Interface edits in an antibody Fv modelled against a HEPN domain-containing protein

The target was a HEPN domain-containing protein, or possibly one domain of it.

Target sequence: MKAEPLHEGKRWMTQAEYDLKDAEFTFKGKRYNLTCFLAQQSAEKALKAFLYSKGAEQVWGHSVAELCEEAIKIDEIFKKLKSEAAPLDKFYIPTRYPNGLPGGIPAEAFDKYDAERGLEMAKRVINFIKEKLGEE

The starting binder was an antibody Fv with heavy (HC) and light (LC) chains.

Starting design: VH: DVQLQESGPSLVKPSQTLSLTCSVTGDSITLRAWSWIRKFPGNRLEYMGYVLFSGSTYYNPSLKSRISITRDTSKNQYYLDLNSVTTEDTATYYCANISLRYWGQGTLVTVSA VL: DIVLTQSPATLSVTPGNSVSLSCRASQSVGFELHWYQQKSHESPRLLIKARNKLESGIPSRFSGSGSGTDFTLSINSVETEDFGMYFCQQDAQQPDTFGGGTKLEIK

A model of the two together, with the target as the first chain:
């Protein structure tokens, strides 16, 4: 059964904002691989929120860059967001799985500088999508 | 291209509140987390605390609830308030981002009768 | 709090020679140990991240090593612009703490 677009968009956006809160919490706890992962998750869900709000039926994938490409088809302003946030894609697999790294473990491979950069990108996506959804 | 600049009084009397402003250019303050650090005479550095993207704060326990870090997103500024100062709070105060990559130039604050 | 002890307090060196600066932590910080340079009348400048990662724009004559509790900053062929204060900093445990510094000065 098809959910109403605006309601589905709000559901995904609410979860995206909770993921950003969790990213901040893990940053405070110095768990930087989790911060990076949750930053990517927050941005992914925010982009999905936008697409669902515009009537998408099922939005697949985990790539921030690819989700931005889908959003560009609706509004070209997302080209700028893509250039700013696409680097989050490197945080999807390597932050959780040792086999996503050439060696070592995720808990030791990501530092506070990676986490700070991830949070900045995620916050930028969240702010952008909130503006698109909330100003309507 | 992020730049930080401290401002505020250079002289504060004991028992007063030390209040400093950090003005940030080149980035919105809501996109990063921000900190205050001080350097005492004799080159001892102390991490004072930070404010996160959400406005959530952390304060060094050594400051015993005398510290407050706040921000005004409309002015792109964040602030340090340190209550009940003594001569032992005389230091150069720095604002910086949370990862300590971008620093202001520092401002010397002397606490003296 | 984690105490960082830097030694020596002062190190005199002739330009062209190499030096090593020590930072010892009171308990393990893993690899979460960073190095800063501060010249007179300047703000601290990040040199080395996470024990051994060179910050962008820092000359390759700077390097870091160590782990756990014992860390070293090495400067190959010291140049006159390298004189000043050097601080280590840990962020493995709150509160973040700094070492007491090593002053590098001309011999």
């Amino acid at each position: 059964m098809k959910a109403e677009p605006l309601h589905e968009g709000k559901r995904w956006m609410t979860q995206a904002e909770y993921d950003l809160k969790d990213a901040e919490f893990t940053f405070k706890g110095k768990r930087y691989n989790l911060t990076c992962f949750l930053a990517q998750q927050s941005a992914e869900k925010a982009l999905k929120a936008f697409l669902y709000s515009k009537g998408a039926e099922q939005v697949w994938g985990h790539s921030v860059a690819e989700l931005c490409e889908e959003a560009i088809k609706i509004d070209e302003i997302f080209k700028k967001l893509k250039s700013e946030a696409a680097p989050l894609d490197k945080f999807y697999i390597p932050t959780r799985y040792p086999n996503g790294l050439p060696g070592g473990i995720p808990a030791e491979a990501f530092d506070k500088y990676d986490a700070e950069r991830g949070l900045e990108m995620a916050k930028r996506v969240i702010n952008f999508i909130k503006e698109k959804l909330g100003e309507e | 291209d992020v730049q930080l600049q401290e401002s505020g009084p250079s002289l504060v009397k004991p028992s007063q509140t030390l209040s400093l402003t950090c003005s940030v250019t080149g980035d919105s303050i809501t996109l990063r987390a921000w900190s205050w650090i001080r350097k005492f005479p004799g080159n001892r550095l102390e991490y004072m605390g930070y404010v996160l993207f959400s406005g959530s704060t952390y304060y060094n326990p050594s400051l015993k609830s005398r510290i407050s870090i706040t921000r005004d997103t409309s002015k792109n500024q964040y602030y340090l308030d340190l209550n009940s100062v003594t001569t032992e709070d005389t230091a150069t105060y720095y604002c910086a981002n949370i990862s300590l990559r971008y620093w202001g130039q520092g401002t010397l604050v002397t606490v003296s009768a | 709090d984690i105490v960082l002890t830097q030694s020596p307090a002062t190190l005199s060196v002739t330009p062209g020679n190499s030096v090593s600066l020590s930072c010892r932590a009171s308990q393990s910080v893993g690899f979460e140990l960073h190095w800063y340079q501060q010249k007179s009348h300047e703000s601290p400048r990040l040199l080395i991240k996470a024990r051994n990662k060179l910050e962008s724009g820092i000359p390759s004559r700077f390097s870091g090593s160590g782990s756990g509790t014992d860390f070293t900053l090495s400067i190959n062929s010291v140049e006159t612009e390298d004189f000043g204060m050097y601080f280590c900093q840990q962020d493995a445990q709150q509160p973040d703490t700094f070492g007491g510094g090593t002053k590098l000065e001309i011999k």

The site comprised two stretches of helix and loop. One ran from Glu24 to Tyr32 and included Phe27, Lys28 and Lys30; the other ran from Glu108 to Asn127 and included Lys112, Tyr113, Glu116 and Leu119. Numbering is sequential along each chain and follows no antibody scheme. Binder residues are marked HC or LC, and unmarked residues belong to the target.

All structures and binding effects described here were inferred by computation, not observed. Each trial was compared with the parent sequence, the best design up to that point, which changed only where stated.

Trial 1. HC L52R/S99T was expected to be a much weaker binder, and no reliable complex was predicted. HC Leu52 in CDR-H2 had packed against Glu24 and Lys28, while HC Ser99 in CDR-H3 had touched Lys112 and Tyr113 and hydrogen-bonded to Glu116. Arginine may have been repelled by Lys28, but this trial could not separate the two edits.

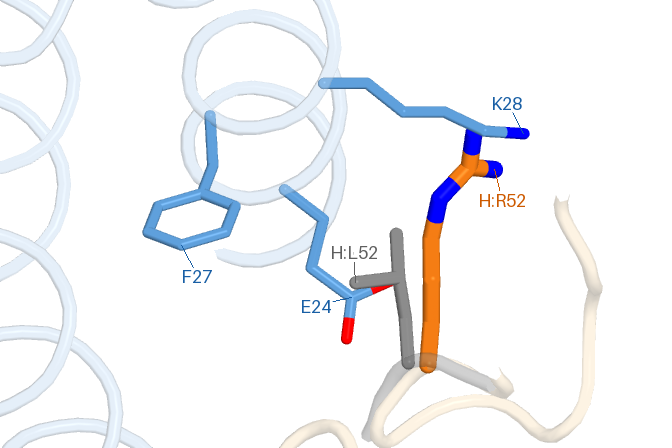
HC L52R, overlaid on the parent pose, is shown with Glu24, Phe27 and Lys28 (old side chain gray, new orange, target residues blue). In every panel, a dashed line is a polar contact in that particular model; the text follows the consensus of the predictions, so the two can differ.

Trial 2. With HC Y50K, a far weaker binder was expected, and its placement was uncertain. HC Tyr50 in CDR-H2 had rested against Lys28. Replacing the ring with lysine plausibly removed a packing surface and brought two positive charges together.

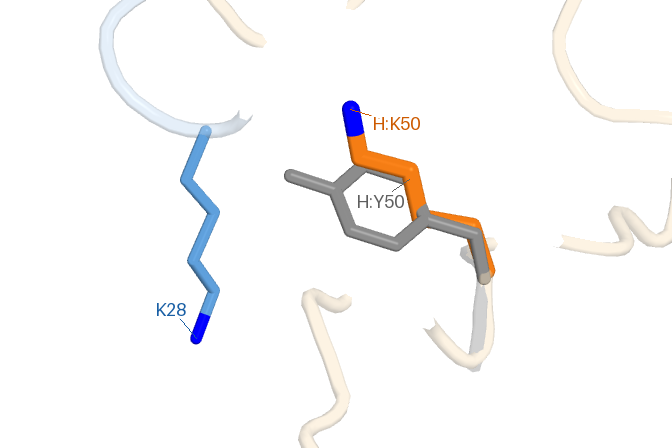
HC Y50K is overlaid on the parent pose beside Lys28.

Trial 3. LC D91Q was expected to yield a much weaker binder, with no dependable pose. LC Asp91 in CDR-L3 had formed a backbone hydrogen bond with Lys30 and both packed against and salt-bridged Lys112. Glutamine is neutral and longer, and either difference could have mattered.

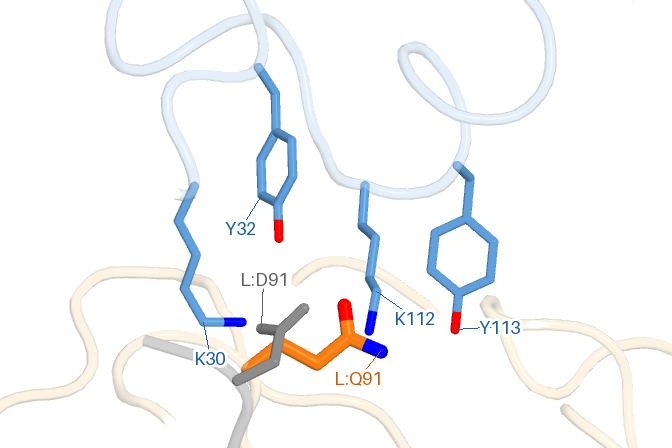
LC D91Q is shown with Lys30, Tyr32, Lys112 and Tyr113.

Trial 4. The LC Q94K variant was expected to be a far weaker binder and could not be docked with confidence. LC Gln94 in CDR-L3 had hydrogen-bonded to the backbone of Lys28. A positive charge so near Lys28 and Lys30 was probably repelled.

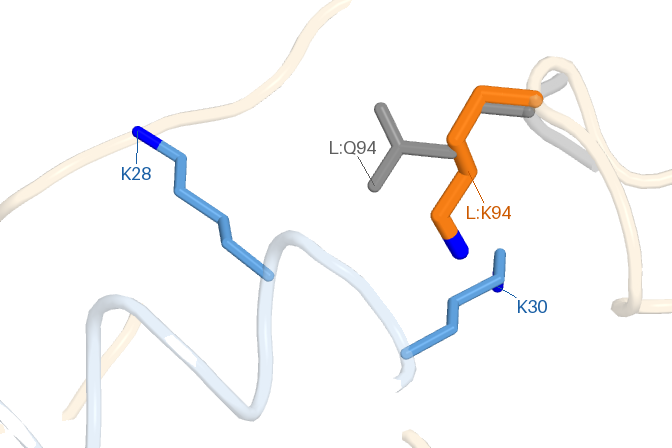
LC Q94K is superimposed on the parent pose near Lys28 and Lys30.

Trial 5. LC Q94N was expected to be a stronger binder and became the parent sequence. The shorter amide kept the bond to the Lys28 backbone and added a hydrogen bond and packing with Lys30, apparently fitting both lysines. Elsewhere, HC Phe53 gained contact with Glu120, and HC Asp27 no longer lay close to that like charge.

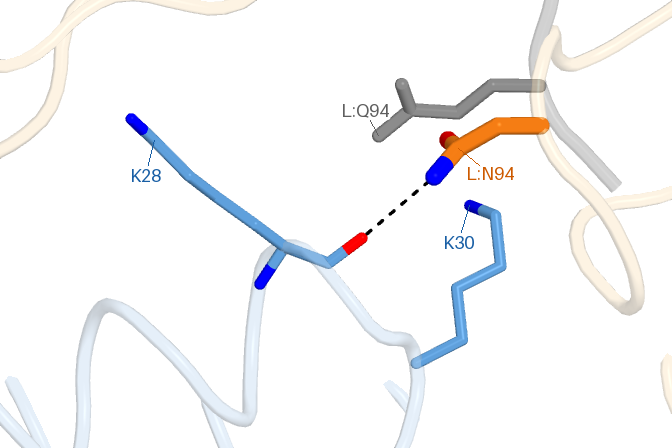
LC Q94N is shown with Lys28 and Lys30.

Trial 6. A weaker binder was expected from HC N97Y. HC Asn97 in CDR-H3 had hydrogen-bonded to Glu116, whereas tyrosine merely packed against it, and HC Phe53 lost contact with Glu120. New contacts with Lys112 and Tyr113 did not compensate, suggesting that the carboxylate of Glu116 was better served here by a small polar partner.

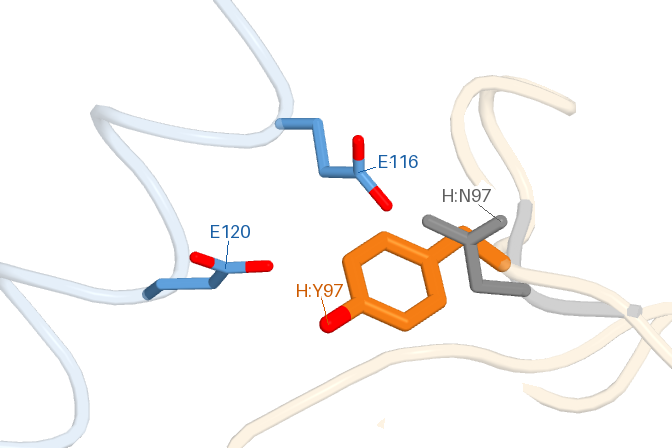
HC N97Y is shown with Glu116 and Glu120.

Trial 7. LC N94E was expected to be a comparable binder and was not carried forward. Glutamate exchanged the asparagine's contacts with Lys30 and the Lys28 backbone for a salt bridge to Lys28. That gain may have been offset as HC Phe53 lost packing on Glu120 and Lys123 and HC Asp27 again approached Glu120.

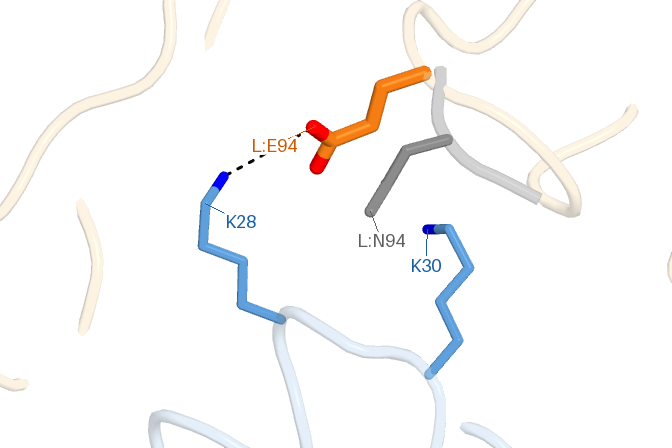
LC N94E is shown with Lys28 and Lys30.

Trial 8. HC L52Y produced what was expected to be a much weaker binder. Leucine had packed against Glu24, Phe27 and Lys28; tyrosine lost Phe27 but hydrogen-bonded to the backbones of the other two. The neighbouring HC Phe53 and HC Ser54 both lost their backbone bonds with Glu24, so the larger ring probably displaced CDR-H2.

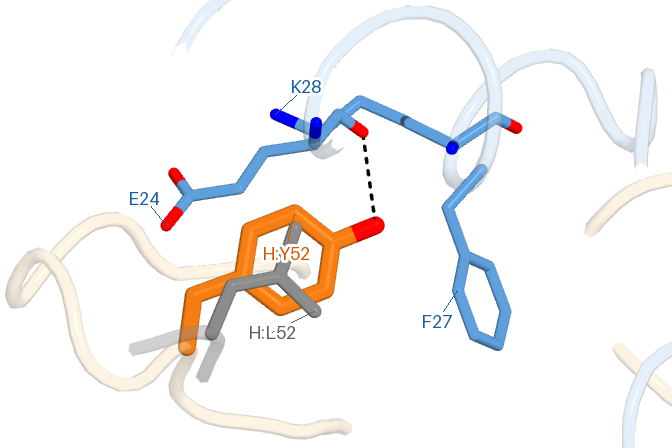
HC L52Y is shown with Glu24, Phe27 and Lys28.

Trial 9. For HC S99K, the expectation was a far weaker binder, without a trustworthy pose. Serine had packed against Tyr113 and hydrogen-bonded to Glu116. Lysine could in principle pair with that glutamate, but was perhaps too long for the space and too close to Lys112.

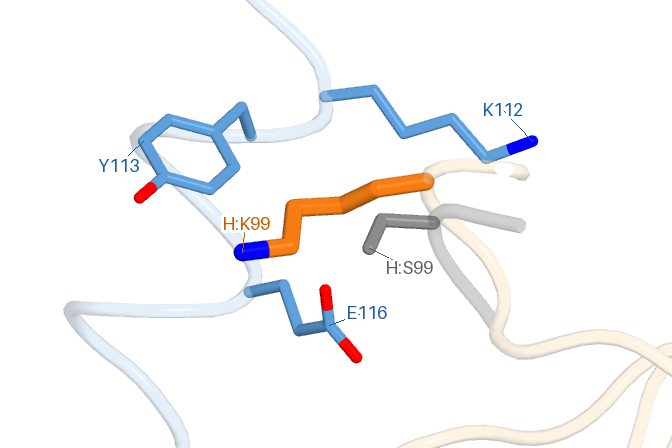
HC S99K is shown with Lys112, Tyr113 and Glu116.

Trial 10. HC I98L was expected to give a stronger binder and was adopted as the parent sequence. Both isomers packed against Phe27 and Glu116, but moving the branch away from the backbone may have let CDR-H3 settle differently. HC Ser99 gained a backbone bond with Glu116, and LC Gln89 a hydrogen bond to Lys112. The salt bridge from LC Asp91 to Lys112 disappeared, so it seemed dispensable here.

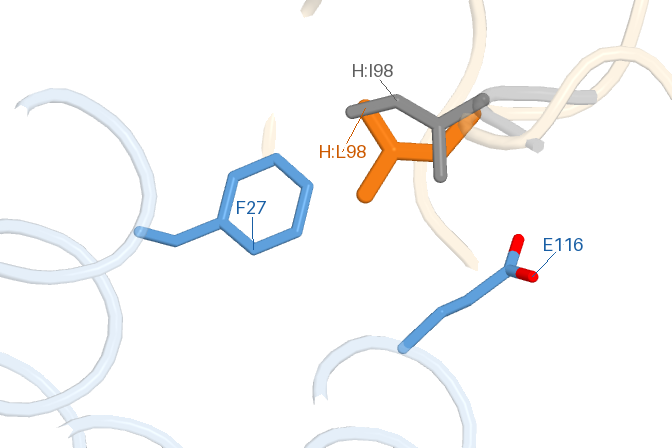
HC I98L is shown with Phe27 and Glu116.

Trial 11. Together, HC L98A/LC E32R were expected to make a weaker binder. Alanine formed a backbone bond with Glu116 but gave up the leucine's packing on it and on Phe27. In CDR-L1, LC Glu32 had only grazed the target, whereas arginine reached Tyr32 and the Lys30 backbone. LC His34 lost contact with Lys112, and LC Asp91 its bond to Tyr32. Neither edit could be blamed alone.

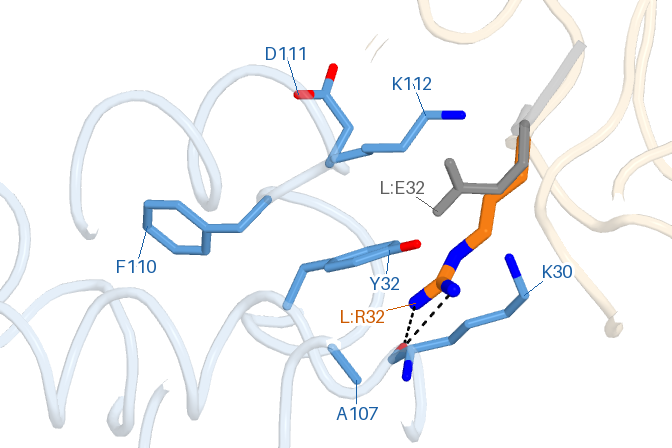
LC E32R is shown with Lys30, Tyr32, Ala107, Phe110, Asp111 and Lys112.

Trial 12. HC S99T alone was expected to be neither a stronger nor a weaker binder and was not retained. Threonine kept the hydroxyl bond to Glu116 and the Tyr113 contact, losing a backbone bond but adding packing on Lys112 and Glu116. This tolerance pointed to HC L52R as the likelier cause in trial 1, although the parent sequence had since changed.

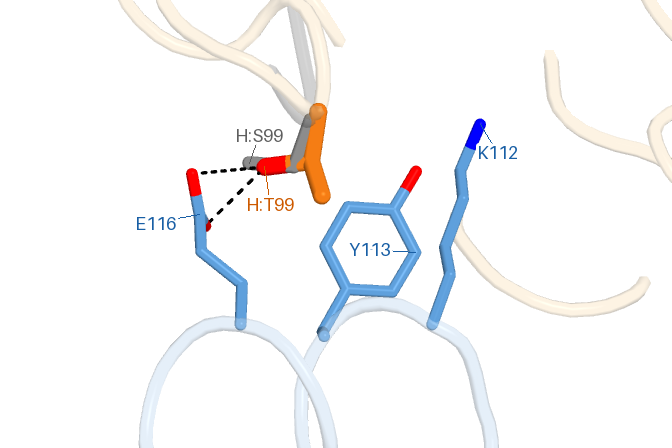
HC S99T is shown with Lys112, Tyr113 and Glu116.

Trial 13. HC D27N/LC D91Q was expected to be a much weaker binder, and no convincing complex emerged. HC Asp27 in CDR-H1 had only brushed Arg124, while LC Asp91 had hydrogen-bonded to Tyr32 and packed against Lys112. Given trial 3, the LC edit was the likelier cause. With no salt bridge left to lose, glutamine's length became the more plausible problem.

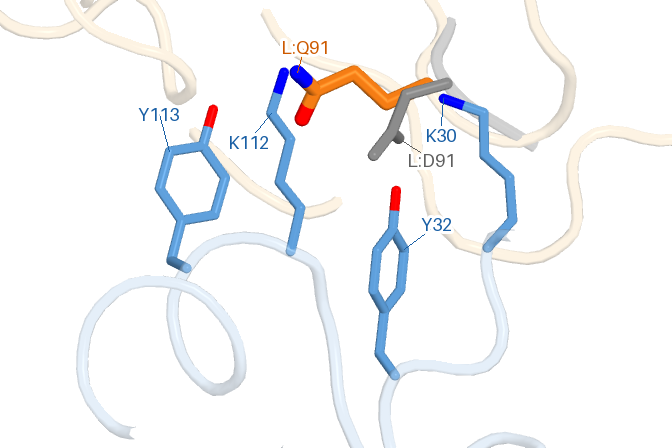
LC D91Q is overlaid on the parent pose among Lys30, Tyr32, Lys112 and Tyr113.

Trial 14. The expected result of HC R101H was a weaker binder. Histidine packed against Tyr113, which this CDR-H3 arginine had scarcely reached, but LC His34 lost contact with both Tyr113 and Lys112. The salt bridge to Asp111 also passed from LC Lys53 to LC Lys49. The new contact may therefore have come at the cost of LC packing.

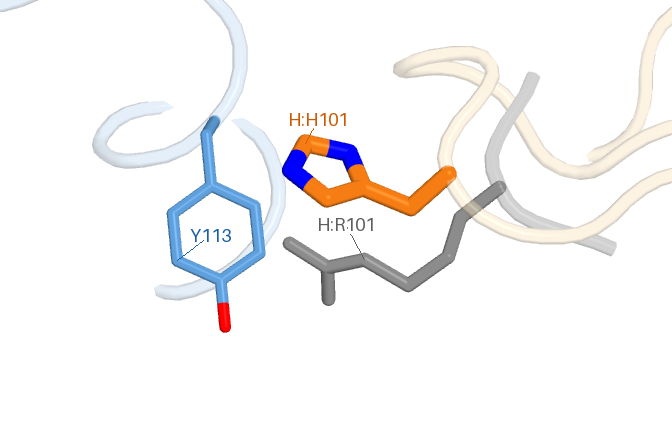
HC R101H is shown with Tyr113.

Trial 15. HC A33L/LC G30K was expected to be a stronger binder, and both edits entered the parent sequence. HC Ala33 in CDR-H1 had made no consistent contact, whereas leucine reached Leu119, forming a hydrophobic pair. LC position 30 in CDR-L1 had no stable contact as either glycine or lysine. The new packing was the visible explanation, but neither edit was tested alone.

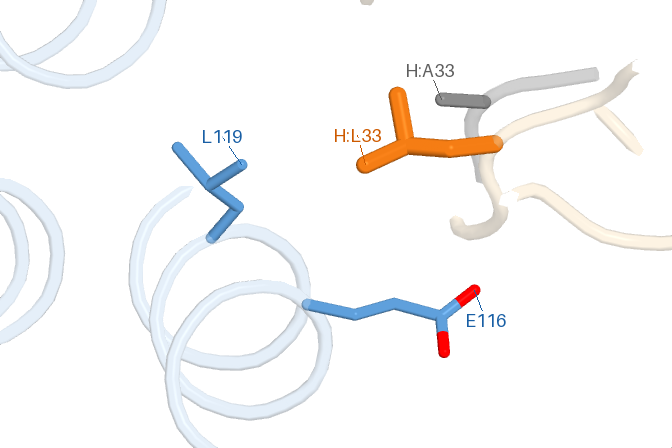
HC A33L is shown with Glu116 and Leu119.

Trial 16. LC D91S was expected to be a weaker binder. Like aspartate, serine contacted Lys30, Tyr32 and Lys112, although its bond with Tyr32 now involved the backbone. LC Asn94 lost its hydrogen bond to Lys30, while LC Glu32 and LC Ala50 gained peripheral contacts. The milder penalty than with glutamine suggested that compactness mattered, with aspartate's charge or shape adding something further.

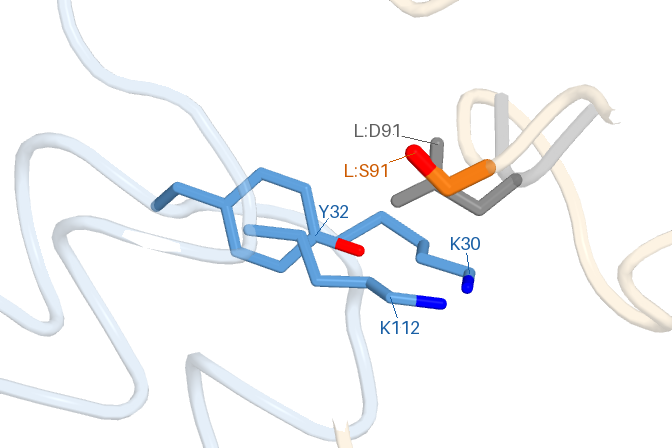
LC D91S is shown with Lys30, Tyr32 and Lys112.

The best design came from trial 15 and carried HC A33L/I98L and LC G30K/Q94N. Its interface was predicted with confidence, and it was expected to be a much stronger binder than the starting Fv.

Final design: VH: DVQLQESGPSLVKPSQTLSLTCSVTGDSITLRLWSWIRKFPGNRLEYMGYVLFSGSTYYNPSLKSRISITRDTSKNQYYLDLNSVTTEDTATYYCANLSLRYWGQGTLVTVSA VL: DIVLTQSPATLSVTPGNSVSLSCRASQSVKFELHWYQQKSHESPRLLIKARNKLESGIPSRFSGSGSGTDFTLSINSVETEDFGMYFCQQDAQNPDTFGGGTKLEIK

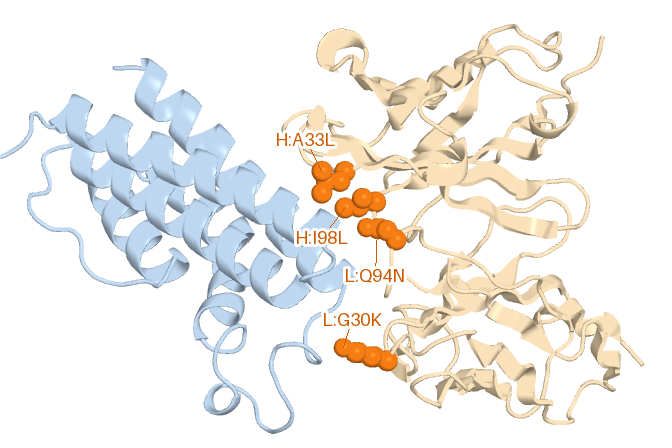
The whole final complex is shown with the target pale blue, the binder pale orange and side chains differing from the start as orange spheres.

Overall, the predictions favoured compact polar residues facing the target's charges. Around Lys28, Lys30 and Lys112, these were aspartate at LC 91 and asparagine at LC 94, where glutamate did about as well. Glu116 was best met by asparagine at HC 97 and serine or threonine at HC 99. For packing near Phe27 and Lys28, the models preferred tyrosine at HC 50 and leucine at HC 52 and HC 98; leucine at HC 33, against Leu119, had only shared support. The backbone bonds of CDR-H2 with Glu24 and the packing of LC His34 on Lys112 and Tyr113 also appeared worth preserving. The predictions disfavoured lysine at HC 50, HC 99 and LC 94, tyrosine at HC 52 and HC 97, glutamine or serine at LC 91, histidine at HC 101, and probably arginine at HC 52.